The target was an SIS domain-containing protein from Erysipelotrichales.

Target sequence: MKLEQQINKYYDSLTPNEQYICECILNHKNDCIRLSIDEFAIKYHISTSGLSRFSQKIQLSGYSELRAVLRLNESNQVKNNKSIDQLMDCYNKVIEDIDQKDCTKIFEKMNSANRIIVFGEDFFQGRVAKEMKRIFLPTGKIIYDAYGHDIIQTLKKFIQEDDIIFYISLNGQSPTIIELAQEMRMRGIYMVSITKMQSNMLARLCDDNLYTQSMQIPVNEHLKYDITTPYFILIELFYIKYKMYVNTAHIPNN

Starting minibinder sequence: MTDAELYADVERRLRRLIDHGVSFAAFLLHYLRDNGGNVNYDDFYEALAYLEKDDAEEEEYRRR

Co-folded model of the target and the binder:
């Protein structure tokens, strides 16, 4: 069970109170794991019925299953302390997530769209966008890549309702990319987010979501490096699934 | 300038940017052609000014 994926998928169905409960759980996962439903509810001034409704709206049976999912995720993180094992887990998670993802709707939209735009939040995400464009060239699909904060006002002027936009971001929390996604959502533009697997506003605004992984490796006492390979794993497997989809759609029944 | 002259000027400058590897210029050119030149040319000139400035800065950096 991918808790963050479930939250992002059903977030718009949550009341403001349930959204508050969601944030309490995400910010206080250890308390959620250790405390009873009554103790957690008292500590954070929320109702036990609200906790149960939240859990059910995100397609869990109740608070007990939510705790079990949180406990399982915590245990897995503790087991993988070795640097190489952590990296292997990171790669496997992105592979599993994209493998299990039903991309049919996204592929249908890509085939019917007038233009396909892949927008990278920053310079590195722009490199991922450019690689996605390159990978898709043999399919005949033309992808227009763009990146960076400064192009957003221009991009808004030229996007049309029959376009599709992919957003590539790490955290999905940048105010400028969120503002762009909010405006495009109001205009009915079909949008797909690409972010690391976490609860984020960009993923909640988009029509569909693809998830990658990231981890930080220290460079020195003040600087950390976010690993980049999982983005490339994701877009390559996404391309392979697209090829499989196209081949299946063209196979004659006779 | 006439609409035909505006179209030709915008198309020429976008093609130059495309030749320099500016992918977003290709997006703008597709838009121009899809609308048959029935577009807001002020928006295109604003976009061109930005893209051409950015392209010129990239070329100067590469020559160092």

All structures and binding effects were computed with a model rather than measured.

The first mutant, F44N/E46I/Y50R, made predicted binding much weaker than that of the starting design, the initial running best. On binder helix 3, F44 had rested against target F158, E46 had formed a salt bridge with target K157, and Y50 had contacted target D150 and I151. The mutant could not be placed reliably on the target, and no single replacement could be blamed.

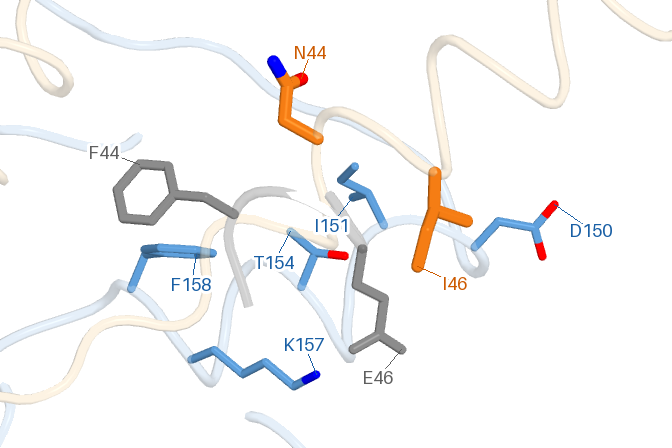
F44N/E46I laid onto the starting pose, with old side chains gray, new ones orange and target residues, including K157 and F158, blue. In every panel, a dashed line is a polar contact in that particular model; the text counts only contacts that most of the models share.

My read on D43N was a probable loss in predicted affinity. Binder D43, on helix 3, had formed a salt bridge with target K157. Asparagine has a similar size but no charge, so losing that attraction was the likely cause, although the mutant's contacts were uncertain.

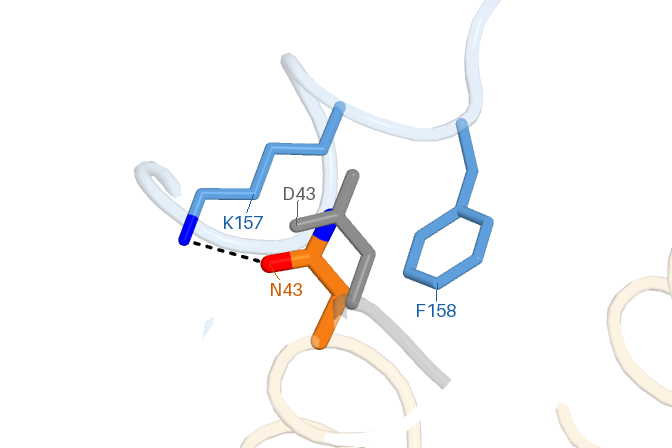
D43N beside target K157 and F158.

In modelled binding, F24A/A26L/F44Y underperformed the running best. Binder F24, on helix 2, had nestled among target A146, I151, T154 and L155, while binder A26 and F44 had met target Y144 and F158, respectively. No dependable pose emerged. Alanine may have left a hydrophobic gap, or either larger side chain may have crowded the interface.

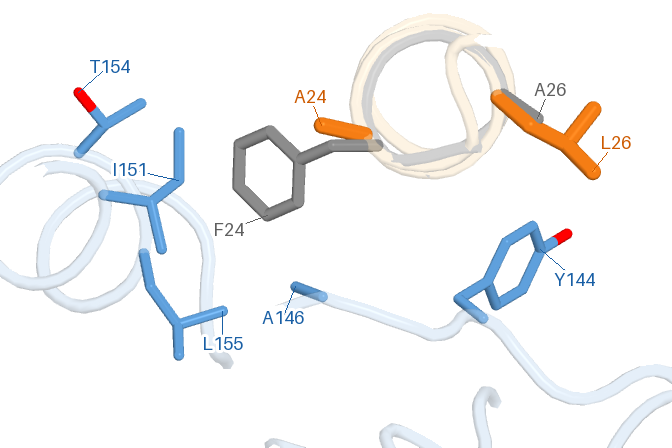
F24A/A26L laid onto the starting pose near target Y144, A146, I151 and L155.

S23H/F27R/E46Y made computed binding much weaker. On helix 2, binder S23 had hydrogen-bonded to target K133 and D145, and binder F27 had sat among target R115, I117, Y144, F158 and I159. Binder E46 also gave up the charge that had paired with target K157. Any of these changes could have mattered, and the new arrangement was unclear.

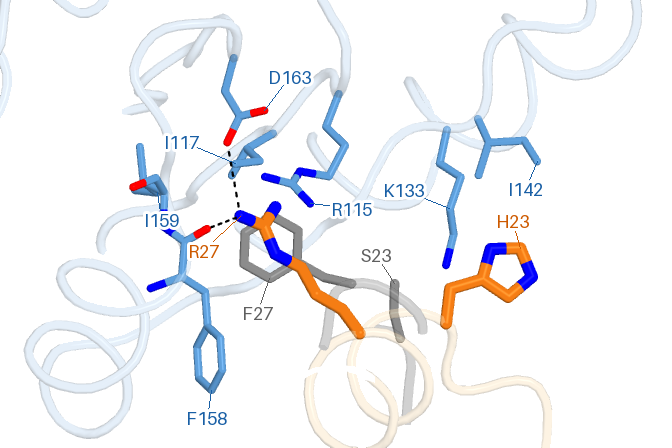
S23H/F27R with target R115, I117, K133 and F158.

I read F27A as a probable loss in modelled affinity. The new contacts were uncertain, but a methyl group presumably could not fill the largely hydrophobic pocket that the phenyl ring had occupied.

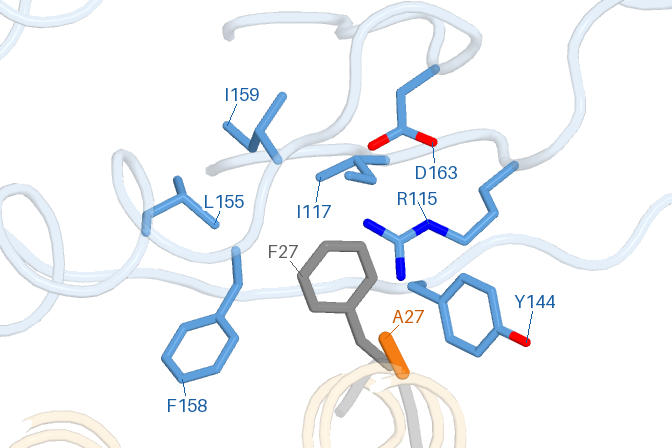
F27A among target R115, I117, Y144, F158 and I159.

The F27R mutant's predicted binding fell far below the running best, a larger drop than with alanine. It had no reliable pose. Beyond removing the ring, arginine would have brought a positive charge into nonpolar surroundings beside target R115, which plausibly cost more than leaving the space empty.

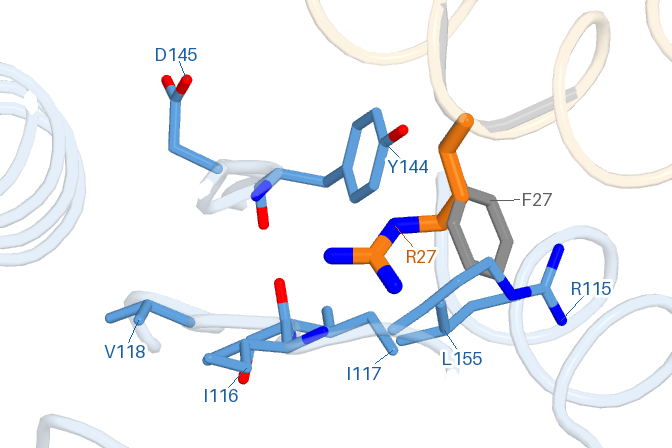
F27R laid onto the starting pose near target R115, I117 and Y144.

L51Y was predicted to make binding weaker. Binder L51, on helix 3, had only grazed target I151, and the tyrosine's position was uncertain, so the contacts did not explain the loss.

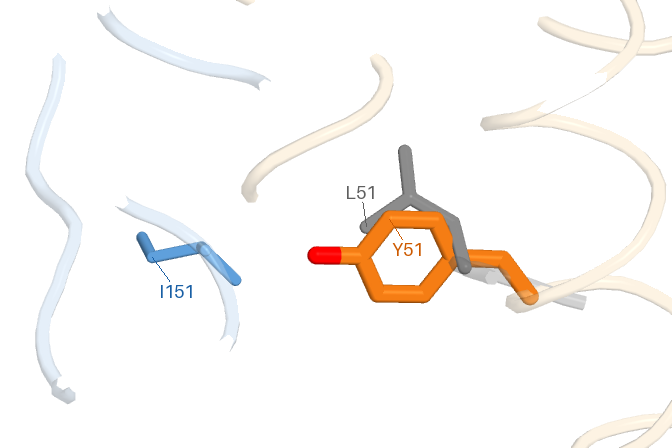
L51Y next to target I151.

For F27D/A47M/Y50I, my read was a probable large loss in computed affinity. The mutant lacked the rings of binder F27 and Y50, and had a longer side chain where binder A47 had brushed target T154 and F158. It could not be positioned with confidence. Aspartate seemed ill suited to the hydrophobic pocket, but its effect was not isolated.

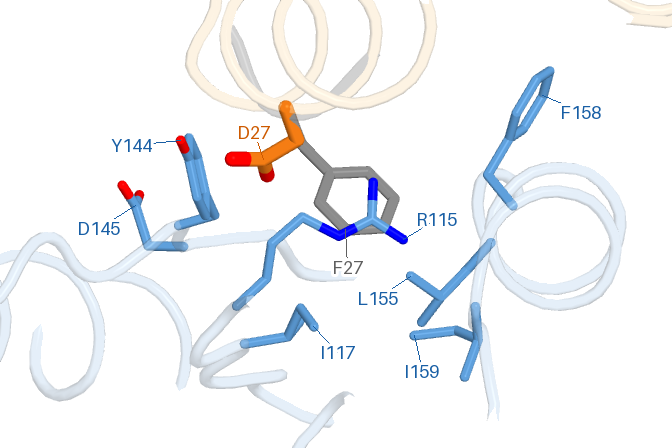
F27D laid onto the starting pose among target R115, I117, Y144 and F158.

F27Q/D34Y underperformed the running best by a wide margin in predicted binding. A polar amide replaced the pocket-filling ring, and a bulky aromatic replaced binder D34, which had hydrogen-bonded from helix 2 to target N114. The resulting contacts were unclear, and either replacement could have contributed.

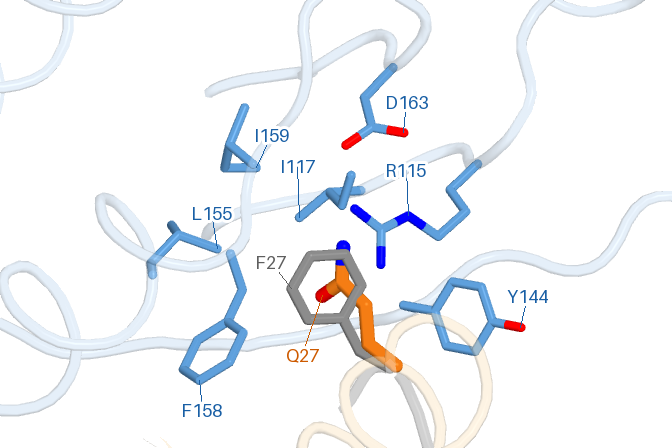
F27Q laid onto the starting pose near target R115, Y144, F158 and I159.

Y50L made predicted binding stronger, and this mutant became the running best. Tyrosine had touched both target D150 and I151, whereas leucine lay against I151 alone. A smaller aliphatic side chain may have fitted that isoleucine more comfortably. The gain came even though binder S23 lost its hydrogen bond to the backbone of target D145, and binder D54 now sat near target D150, another negative charge.

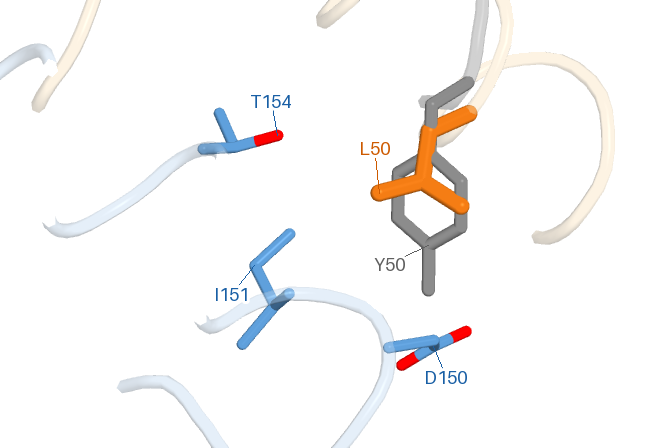
Y50L beside target D150, I151 and T154.

My read on L51Y, this time on top of Y50L, was a probable large loss in predicted affinity. Again no trustworthy pose emerged, and leucine's light contact with target I151 offered little explanation. Losses in both backgrounds suggested that this position had trouble accommodating tyrosine's bulk or hydroxyl.

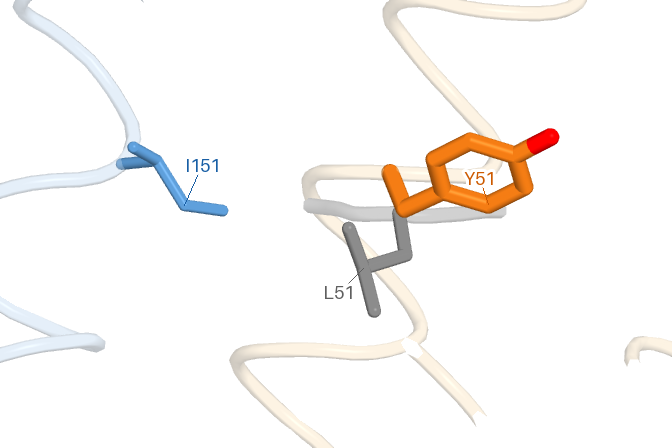
L51Y laid onto the earlier design's pose beside target I151.

The modelled binding of F24R/Y31E lagged far behind the running best. Binder F24 had covered the nonpolar patch around target A146 and L155, and binder Y31, on helix 2, had leaned on target F158 and Q160. Burying charges in place of these rings would probably have been costly, though the new geometry was uncertain.

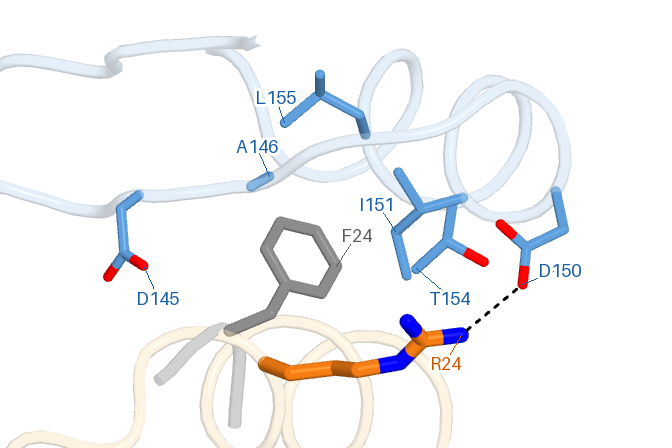
F24R among target A146, I151, T154 and L155.

F24Y/Y31G/L51F made expected binding much weaker. It added a hydroxyl to the binder ring on that same patch, removed the side chain lying against target F158 and Q160, and added bulk near target I151. Glycine may also have destabilized helix 2. The pose was unreliable, and these effects could not be separated.

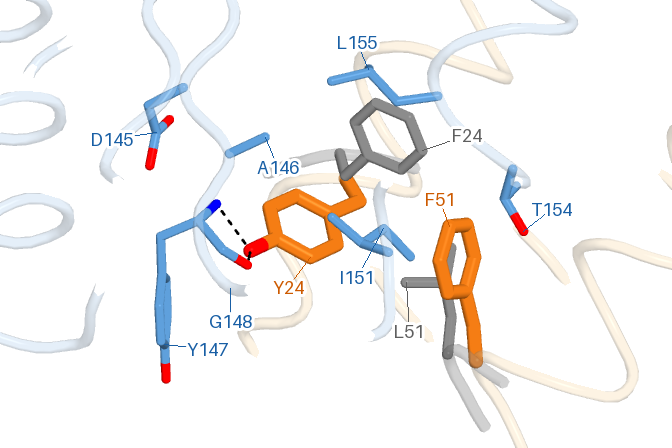
F24Y/L51F with target A146, I151, T154 and L155.

I read F27E as a probable large loss in computed affinity. In the running best, binder F27 contacted target R115, I117, Y144, L155, F158 and I159, and its backbone hydrogen-bonded to R115. Glutamate could in principle have paired with that arginine, but no convincing pose appeared. Since either charge fared worse than alanine had, the pocket's hydrophobic character seemed to dominate.

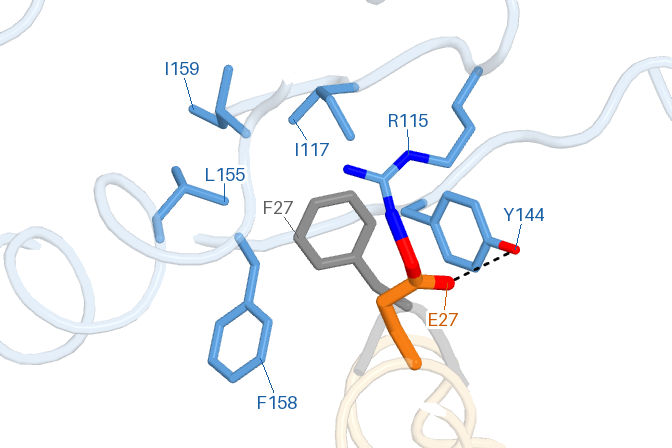
F27E among target R115, I117, Y144, L155 and F158.

In predicted binding, F27M/N35Y/D43L roughly paralleled the running best, and it was not carried forward. Binder M27 kept contact with target R115, Y144 and F158, only part of the pocket. Binder N35 had skimmed target Q160, while Y35 found no consistent partner. Binder L43 gave up the salt bridge but lay against target K157 and F158.

The binder also shifted. Its G21 backbone gained a hydrogen bond to target K133, and its S23 met target Y144 and regained the bond to the backbone of target D145. Meanwhile, binder F24 left target I151 and T154, and binder A26 left target Y144. These gains and losses may have cancelled out.

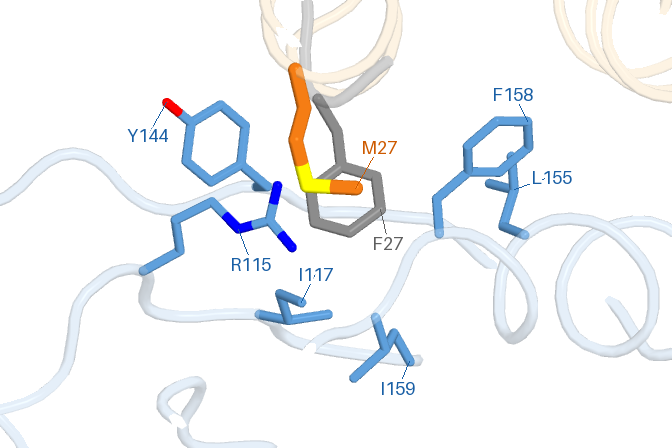
F27M among target R115, I117, Y144 and F158.

D34Q/N35K made computed binding stronger and joined Y50L in the running best. Binder D34's hydrogen bond to target N114 gave way to light contacts from Q34 to target N114 and Q160, while binder K35, like the asparagine before it, only brushed Q160. Binder H30 also lost its hydrogen bond to target Y144. The contacts did not account for the gain, and neither replacement was tried alone.

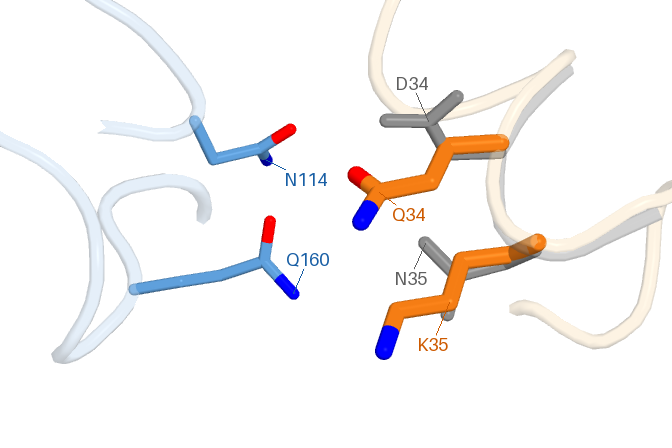
D34Q/N35K near target N114 and Q160.

My read on H30S/D54R/E58D was a probable gain in predicted affinity, and all three replacements were kept. On helix 3, binder D54 had faced the like charge of target D150. R54 instead formed a salt bridge with it, lay against target Y147, D150 and I151, and hydrogen-bonded to the Y147 backbone. On helix 2, binder S30 hydrogen-bonded to target R115, where histidine had simply rested against it. Binder position 58 stayed in marginal contact with target Y147. Turning repulsion into attraction was a plausible reason for the gain, but no mutant isolated D54R.

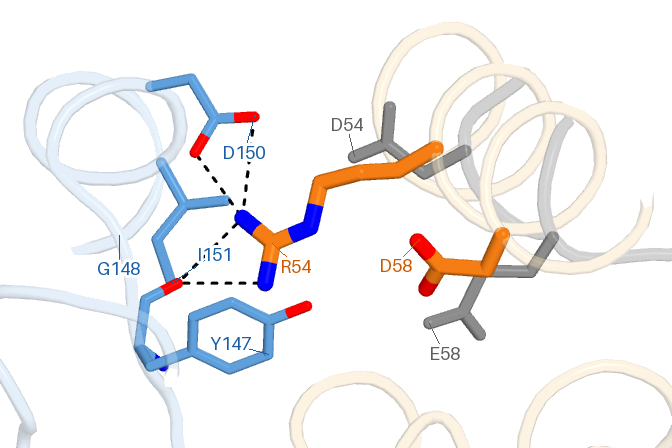
D54R/E58D beside target Y147, D150 and I151.

The best design overall was H30S/D34Q/N35K/Y50L/D54R/E58D. It had a confidently modelled interface and was predicted to bind far better than the starting design.

Final sequence: MTDAELYADVERRLRRLIDHGVSFAAFLLSYLRQKGGNVNYDDFYEALALLEKRDAEDEEYRRR

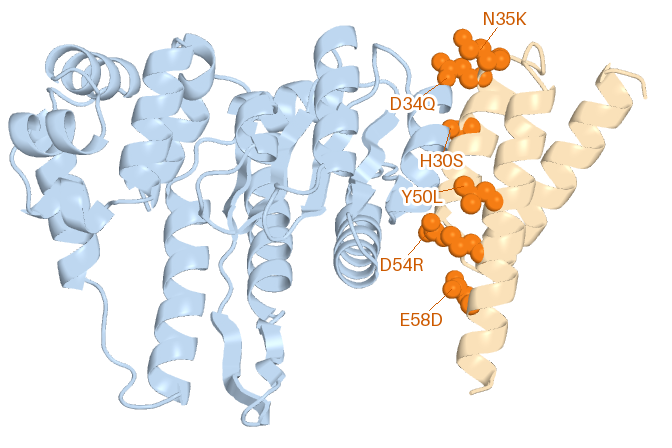
The whole final complex, with the target pale blue, the binder pale orange and side chains that differ from the start as orange spheres.

For this target, the predictions favored a hydrophobic center on binder helix 2, with F24 on the patch around target A146, I151 and L155, and F27 in the pocket lined by target R115, I117, Y144, F158 and I159. Binder L28, Y31 and F44 surrounded target F158, and the small binder A26 met target Y144. At binder position 50, leucine was preferred over tyrosine against target I151.

Around that center, the favored design had complementary polar groups. Acidic binder D43 and E46 paired with target K157, and basic binder R54 paired with target D150. Binder S23, S30 and Q34 hydrogen-bonded to target D145, R115 and N114, respectively, in the final model.

The predictions disfavored alanine and especially charged residues at binder position 27, asparagine at 43 and tyrosine at 51. Mutants that replaced binder F24, Y31 or F44 also lost ground, though always alongside other replacements. Nonpolar methionine at 27 and leucine at 43 were tolerated in one combination, with a shifted pose and no predicted advantage.